The target is DNA-directed RNA polymerase subunit Rpo11.

Target sequence: MGRCMKITILKKEKDYLEFTVEGENETLLEPLKNALLRDEAVEYANYYIRHPKLDHPVFYVKVIEGKPQNAVKRAARAVVNYYKELLNDFKMKSERYEN

Starting nanobody, numbered sequentially along the chain: ELQLVESGGGLVQAGGSLTVSCAASGRTSEIDVMGWSRQAPGKERELVAVIFNKIVTVYADTVKGRFTISRDNAKNTLYLQMNSLKPEDTAMYYCAAELADDPDYTYWGQGTQVTVSG

The predicted pose of the binder on its target:
């Protein structure tokens, strides 16, 4: 278990990035979008799914500052941390959660 | 100090397969991101693949469907399985890692040469 979100970069420009997302756990798409939208450097981010059986979701993101791949890296870290926090809640005891 | 040592490079025929490895030592429990980049002579270094703690993987378009990144946390070793190799994949392959407490600093290995003959 522990399903992966597999990202493949499609188009890379100075302030814009498109990438596909595939994996058996599509429930991480909204967490990834939300993490991008919470980033102050991100002007817009969204994804679309044209045909679930044939196409992988495509994300696009534009930044107002910095590199778009760094925004995706920060968002990916946030998604991973969210997932790990869910697992830690299951196991109890965390200094972060006790405060 | 975190150290990264690549191995497994070599000469392989087009269409063949090869696995490169990266052994991490020092501060390994602090690593949250690892990846592979490559650089051919006279070209800029380019991202090949990145893995975020086995949950999220990122691949360059040029290698999608052919390369697989994986990480063995118990052995502190990062792998890149390369299938259907092309002469264009010829490059020095570098392992990279970032620590959770300093995500803007990247540690690099010395590289391992992969040469694909056509």
């Amino acid at each position: 278990m522990g399903r992966c979100m597999k990202i493949t970069i499609l188009k890379k420009e100075k302030d814009y990035l498109e990438f596909t997302v595939e994996g058996e756990n599509e429930t991480l798409l909204e967490p990834l979008k939300n993490a991008l939208l919470r980033d102050e450097a991100v002007e817009y981010a969204n994804y679309y799914i044209r045909h679930p059986k044939l196409d992988h979701p495509v994300f696009y993101v534009k930044v107002i500052e910095g590199k778009p791949q760094n925004a995706v890296k920060r968002a990916a870290r946030a998604v991973v941390n969210y997932y790990k926090e869910l697992l830690n809640d299951f196991k109890m005891k965390s200094e972060r959660y006790e405060n | 100090e975190l150290q990264l040592v690549e191995s497994g490079g070599g000469l392989v025929q087009a269409g063949g397969s090869l696995t490169v490895s990266c052994a991490a030592s020092g501060r390994t429990s602090e690593i949250d991101v690892m990846g592979w980049s490559r650089q051919a002579p006279g070209k800029e270094r380019e991202l090949v693949a990145v893995i975020f703690n086995k949950i999220v993987t990122v691949y360059a378009d040029t290698v999608k469907g052919r390369f697989t990144i994986s990480r063995d946390n118990a052995k502190n070793t990062l792998y890149l399985q390369m299938n259907s190799l092309k002469p264009e994949d010829t490059a020095m392959y570098y392992c990279a890692a970032e620590l959770a407490d300093d995500p803007d600093y990247t540690y690099w290995g010395q590289g391992t040469q992969v040469t694909v003959s056509g």

Every structure and effect on binding described here is a computed estimate, presumably reasonable but never measured.

## Mutant 1

Ile55Phe/Val56Tyr underperforms in silico against the starting design, our first reference. In the reference, these CDR2 residues both lie against target Val80, with Ile55 also reaching target Tyr83 and Val56 meeting target Met5 and Ile7. The mutant cannot be placed reliably, so its contacts are unknown. Aromatic rings may be too bulky for this hydrophobic patch.

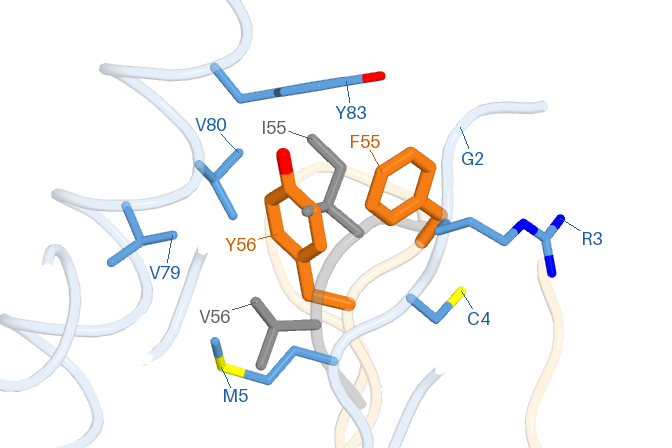
Ile55Phe/Val56Tyr overlaid on the reference pose, with old side chains gray, new ones orange and target residues, including Met5, Val80 and Tyr83, blue. Here and below, any dashes link polar atoms that lie close in one sampled model; the text counts only contacts that most of the models share.

## Mutant 2

With Val33Glu/Val58Tyr, predicted binding is reduced. In the reference, Val33 of CDR1 touches target Arg77, and Val58 of CDR2 rests on target Ile7 and Ile9. Glutamate could in principle pair with the arginine, but no dependable complex emerges, and either mutation could be responsible.

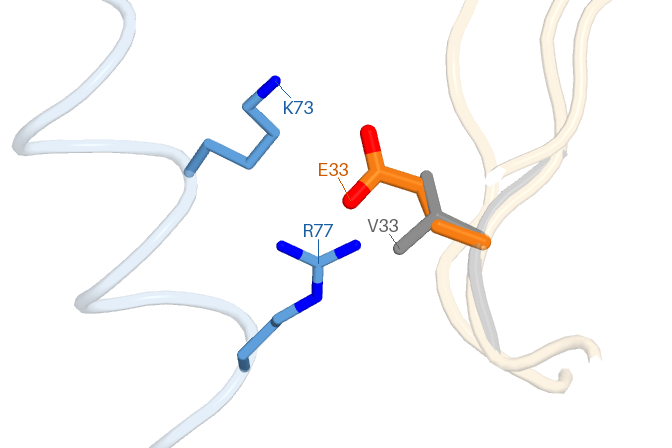
Val33Glu overlaid on the reference pose, near target Lys73 and Arg77.

## Mutant 3

Ile55Leu/Val58Tyr is a poorer predicted binder than the reference. Its placement is uncertain, so we cannot tell whether leucine keeps the contacts of Ile55 with target Val80 and Tyr83. Tyr58 now features in two losses, hinting that it fits badly against the target's isoleucines.

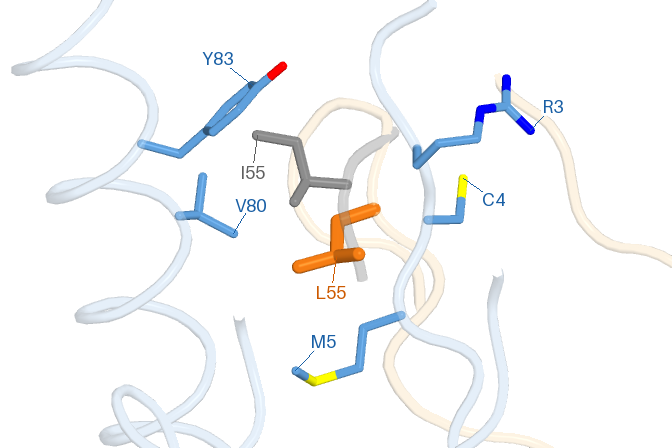
Ile55Leu overlaid on the reference pose, near target Met5, Val80 and Tyr83.

## Mutant 4

Lys54Asp/Val58Ile outperforms the reference in silico. Lys54 only grazes target Cys4, and Asp54 similarly grazes target Gly2 and Arg3, where a negative charge may be more welcome. Ile58 stays on target Ile7 but loses Ile9. Elsewhere, binder Phe52 reaches target Val80, and binder Pro103 takes over from Val33 against target Arg77. Neither mutation can be credited alone, and both carry forward in the new reference.

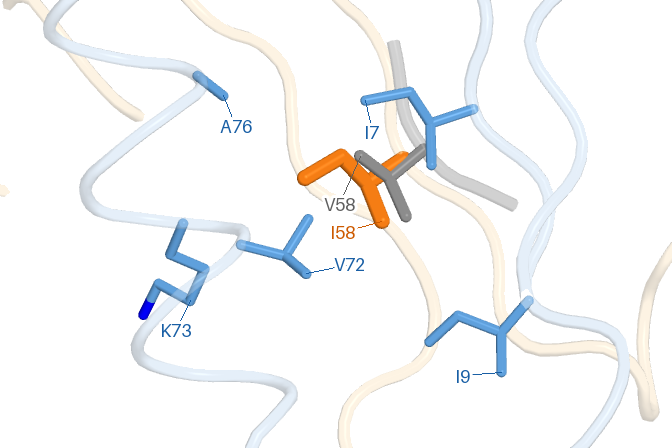
Val58Ile with target Ile7, Ile9, Val72, Lys73 and Ala76.

## Mutant 5

Phe52Ala/Pro103Ala brings a large predicted loss. In the reference, Phe52 of CDR2 covers Lys73, Ala76, Arg77 and Val80 on the target helix, while Pro103 of CDR3 leans on the same arginine. The mutant has no well-defined binding position, plausibly because alanine is too small to cover this surface.

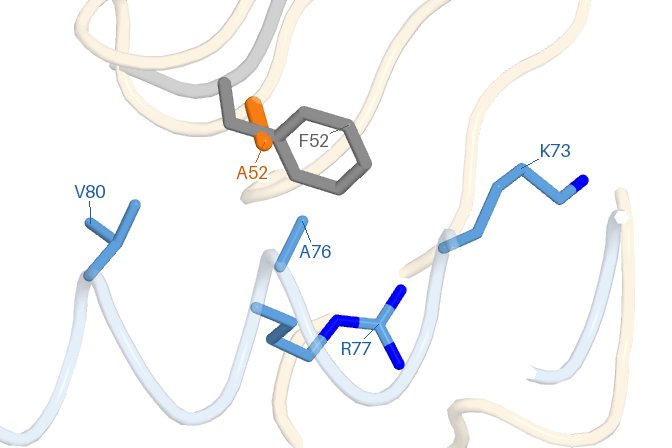
Phe52Ala with target Lys73, Ala76, Arg77 and Val80.

## Mutant 6

Val33Thr/Thr57Leu scores below the reference. Position 33 remains at the fringe of target Arg77. Leu57 keeps the backbone hydrogen bonds to target Met5 and Ile7, but touches target Cys4 instead of Arg3. Binder Asn53 gains contact with target Val80 and a hydrogen bond to Lys84, while binder Ile55 leaves target Tyr83. These mixed changes do not clearly explain the loss.

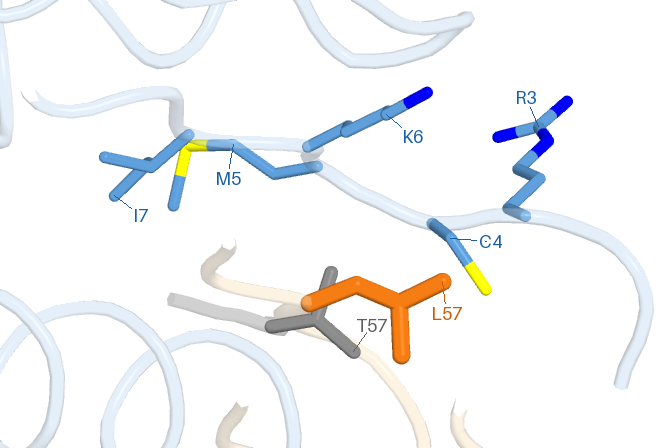
Thr57Leu beside target residues Arg3 to Ile7.

## Mutant 7

Predicted binding is sharply reduced for Asp32Ala/Asp54Leu. Asp32 of CDR1 forms a salt bridge with target Arg77 in the reference, whereas Asp54 hardly meets the target. The mutant yields no trustworthy complex. Losing the salt bridge is a likely cost, though removing negative charge at position 54 may also matter.

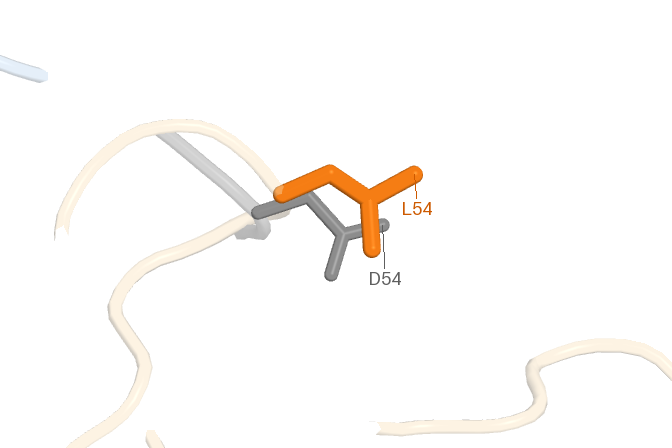
Asp54Leu overlaid on the reference pose, with no target residue close enough to draw.

## Mutant 8

Asp54Thr/Thr57Trp falls far below the reference in silico. Thr57 touches target Arg3 and pairs its backbone with target Met5 and Ile7, as neighboring strands do in a sheet. A bulky indole might disturb that pairing, but the mutant's position is unresolved and the charge of Asp54 is gone too.

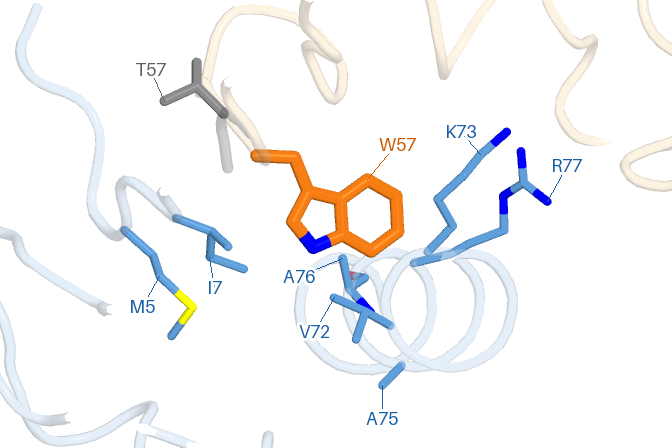
Thr57Trp overlaid on the reference pose, with target residues including Met5, Ile7 and Ala76.

## Mutant 9

Ile55Ala/Thr57Lys is a much poorer predicted binder. In the reference, Ile55 bonds to the backbone of target Cys4 and Met5 while also contacting target Val80 and Tyr83. No convincing arrangement is found for the mutant. Alanine probably gives up hydrophobic contact, and lysine may be repelled by target Arg3.

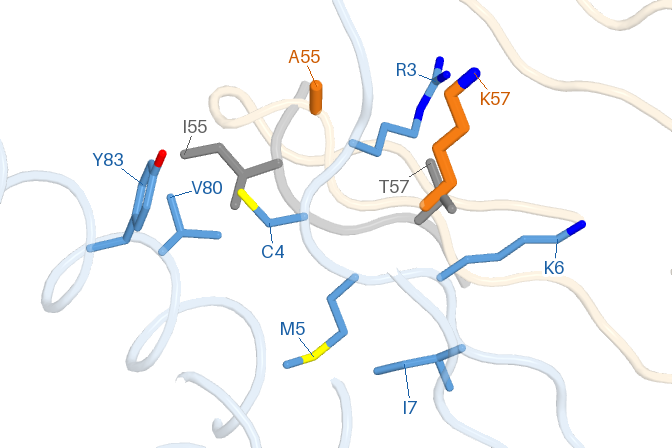
Ile55Ala/Thr57Lys overlaid on the reference pose, near target Arg3 to Ile7, Val80 and Tyr83.

## Mutant 10

Phe52Ile/Asn53Trp gives a predicted gain. Ile52 retains target Ala76, Arg77 and Val80 but releases Lys73, which binder Val50 now touches. Where Asn53 only brushes target Val80 and Lys84, Trp53 lies against them and hydrogen-bonds to target Asn81. Binder Asp32 also bonds to that asparagine, binder Val33 replaces Pro103 against target Arg77, and binder Ile55 loses target Tyr83.

The pair may fit the helix more closely, although their contributions cannot be separated. This mutant becomes the reference.

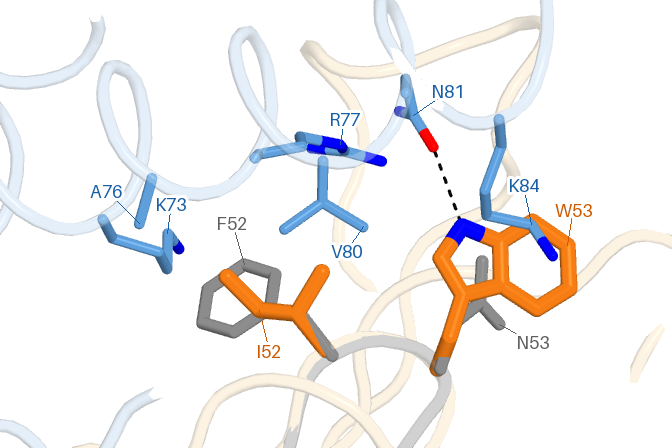
Phe52Ile/Asn53Trp with target Lys73, Ala76, Arg77, Val80, Asn81 and Lys84.

## Mutant 11

Thr57Trp/Ala100Trp underperforms by a wide margin in silico. In the reference, Thr57 pairs with the target strand, and Ala100 of CDR3 just reaches target Arg77. The mutant's contacts cannot be read with confidence. A second large loss involving Trp57 suggests that bulk is unwelcome there, though Trp100 could also interfere.

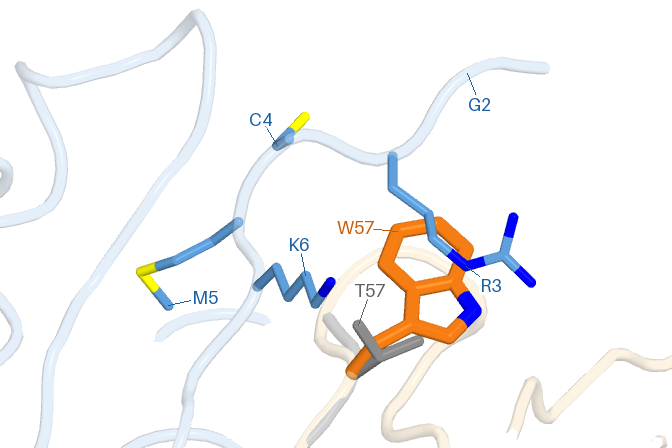
Thr57Trp overlaid on the reference pose, beside target Gly2 to Lys6.

## Mutant 12

For Ile52Phe/Pro103Thr, the result is a predicted loss. Phe52 regains target Lys73, and Thr103 rests against target Arg77 in place of proline's backbone hydrogen bond. Binder Ile55 recovers target Tyr83, but binder Asp32, Val33 and Val50 lose their respective contacts with target Asn81, Arg77 and Lys73. Isoleucine at 52 may leave its neighbors more room to approach the helix.

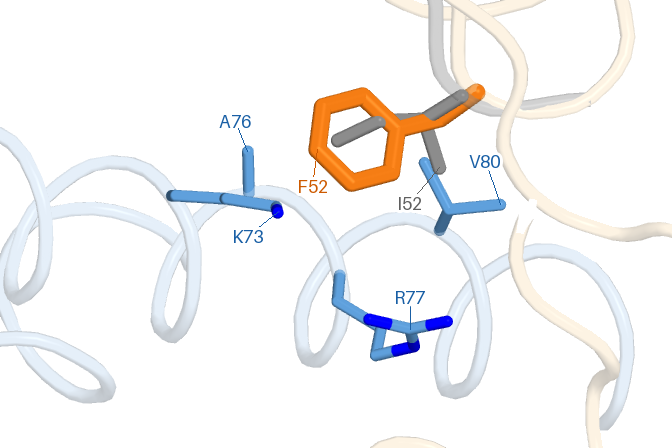
Ile52Phe with target Lys73, Ala76, Arg77 and Val80.

## Mutant 13

Glu30Ser/Asp54Gly scores far below the reference. Neither original residue contacts the target consistently, and the mutant settles into no clear position, so contacts offer no explanation. Both mutations remove negative charge, which might lessen long-range attraction to a site rich in lysine and arginine.

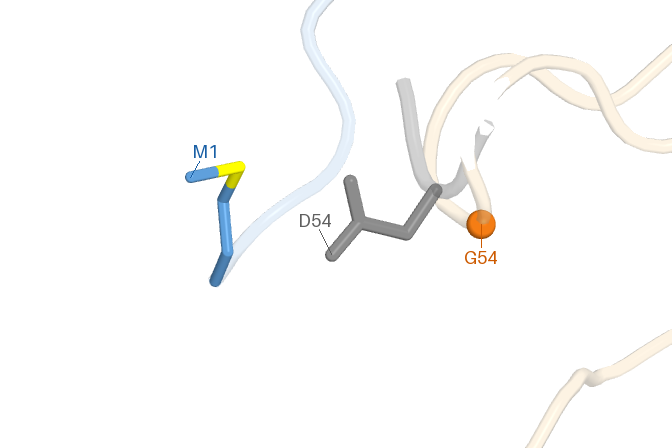
Asp54Gly overlaid on the reference pose, with target Met1.

## Mutant 14

With Asp54Tyr/Tyr59Gly, predicted binding is greatly reduced. Tyr54 only skims target Met1 and Cys4. Gly59 preserves the backbone hydrogen bonds to target Ile7 and Ile9 but loses the tyrosine's contact with target Lys6, and binder Val50 leaves target Lys73. Backbone pairing alone appears insufficient, perhaps because the ring at 59 both covers the lysine and steadies the binder strand.

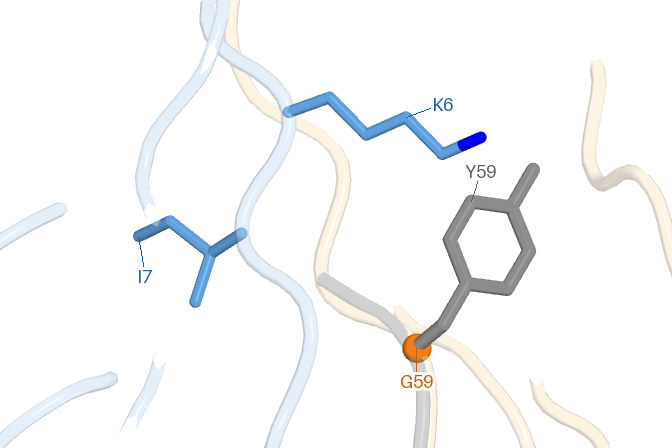
Tyr59Gly with target Lys6 and Ile7.

## Mutant 15

Asp54Thr/Tyr59Asp produces a large predicted loss. Thr54 adds a backbone hydrogen bond to target Arg3. Asp59 keeps the strand pairing but loses target Lys6, despite their opposite charges. Binder Asp32 and Lys64 part from target Asn81 and Thr8, respectively, while binder Ile55 gains target Tyr83. Charge seems a poor substitute for the ring at 59, although Asp54 is again removed alongside it.

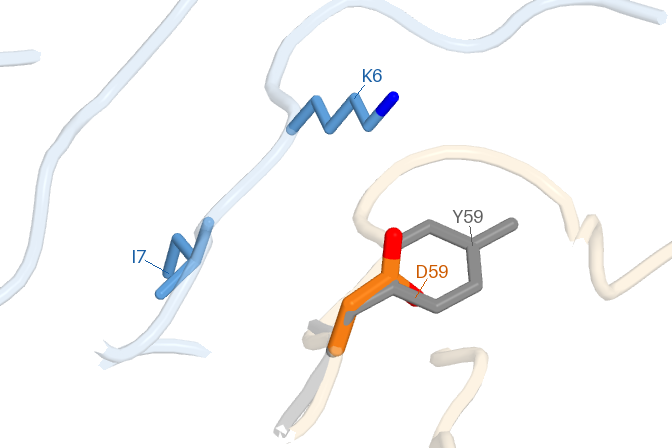
Tyr59Asp with target Lys6 and Ile7.

## Mutant 16

Predicted binding is improved by Trp53Asn/Thr106Glu. In CDR3, Thr106 has no lasting target contact, whereas Glu106 forms a salt bridge with target Lys73. The restored Asn53 keeps target Val80 but gives up Lys84 and Asn81, and binder Asp32 also loses its bond to target Asn81. The new charge pair plausibly outweighs these losses. Both mutations enter the reference.

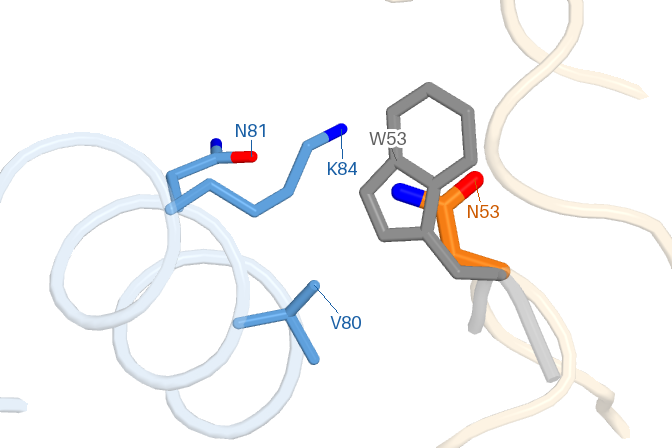
Trp53Asn with target Val80, Asn81 and Lys84.

## Mutant 17

Ile52Tyr/Val56Leu is a far poorer predicted binder than the new reference. There, Ile52 sits on the target helix and Val56 spans target Met5 and Val80. Enlarging both may overfill the space, though the mutant's placement is too uncertain to show this.

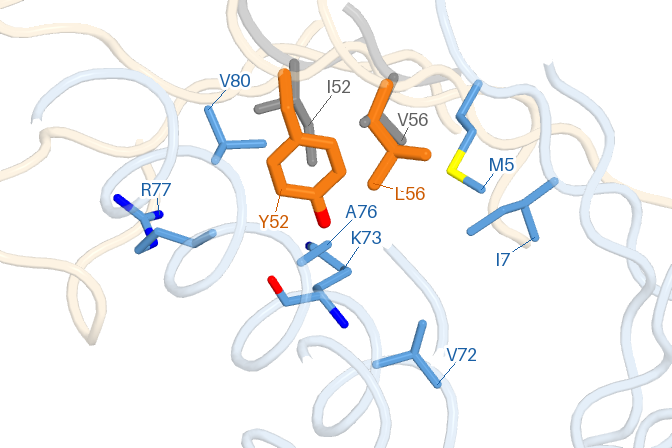
Ile52Tyr/Val56Leu overlaid on the reference pose, near target Met5, Ile7, Ala76 and Val80.

## Mutant 18

Asn53Asp/Ile55Val leaves predicted binding essentially unchanged. Asp53 trades contact with target Val80 for a salt bridge to target Lys84. Val55 keeps the backbone bond to target Met5 and the contact with Val80, and adds target Tyr83. The changes may offset each other or both be neutral, and neither is carried forward.

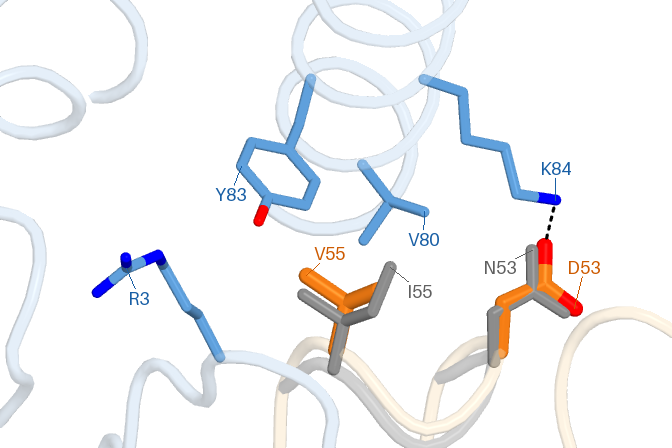
Asn53Asp/Ile55Val with target Arg3, Val80, Tyr83 and Lys84.

## Mutant 19

Ile52Trp/Pro103Gln strongly underperforms in silico. In the reference, Ile52 fits against target Ala76, Arg77 and Val80, while Pro103 scarcely meets the arginine. No reliable complex is obtained for the mutant. Crowding at position 52 is a reasonable suspicion, but glutamine could also reshape CDR3.

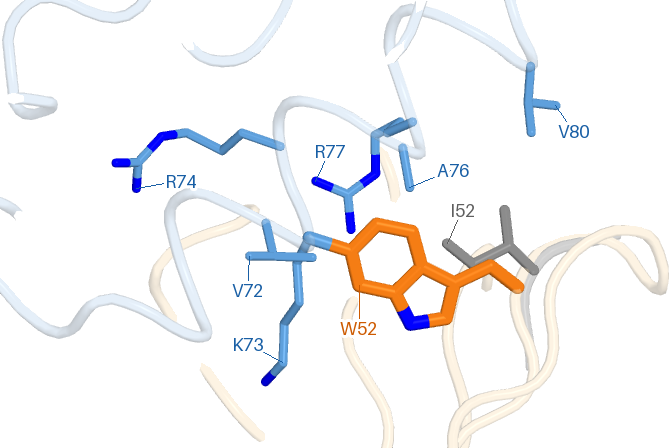
Ile52Trp with target Lys73, Ala76, Arg77 and Val80.

## What the predictions favor

The best design is mutant 16, which differs from the start by Phe52Ile/Lys54Asp/Val58Ile/Thr106Glu. It is a far better predicted binder than the starting nanobody, and its interface is modelled with moderate confidence.

Final sequence: ELQLVESGGGLVQAGGSLTVSCAASGRTSEIDVMGWSRQAPGKERELVAVIINDIVTIYADTVKGRFTISRDNAKNTLYLQMNSLKPEDTAMYYCAAELADDPDYEYWGQGTQVTVSG

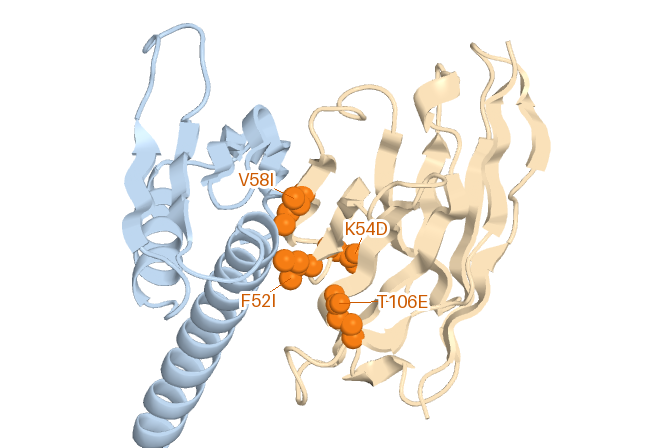
The whole final complex, with the target pale blue, the binder pale orange and side chains that differ from the start as orange spheres.

Because the mutations come in pairs, preferences at single positions remain inferences. The predictions favor a binder strand whose backbone, at positions 55, 57, 59 and 61, pairs with target Met5, Ile7 and Ile9. Along it they prefer threonine at 57 and tyrosine at 59, the latter covering target Lys6. Nearby, framework Lys64 of the binder forms a salt bridge with target Glu22.

The hydrophobic surface of the target's strand and helix appears to suit compact, branched side chains: isoleucine at binder positions 52 and 58, isoleucine or valine at 55, and valine at 56. Position 53 is more permissive, accommodating asparagine, aspartate or tryptophan.

Around this core, the predictions favor acidic residues. Binder Asp32, Glu98 and Glu106 engage the basic patch of target Lys73 and Arg77. Binder Asp54 is also worth keeping despite its scant contact, since every mutant that replaces it shows a large predicted loss.

The changes to avoid are those that accompany predicted losses: tyrosine or tryptophan at 52, aromatic rings at 55 through 58, alanine at 52 or 55, removal of the ring at 59, and removal of the binder's negative charges around the site.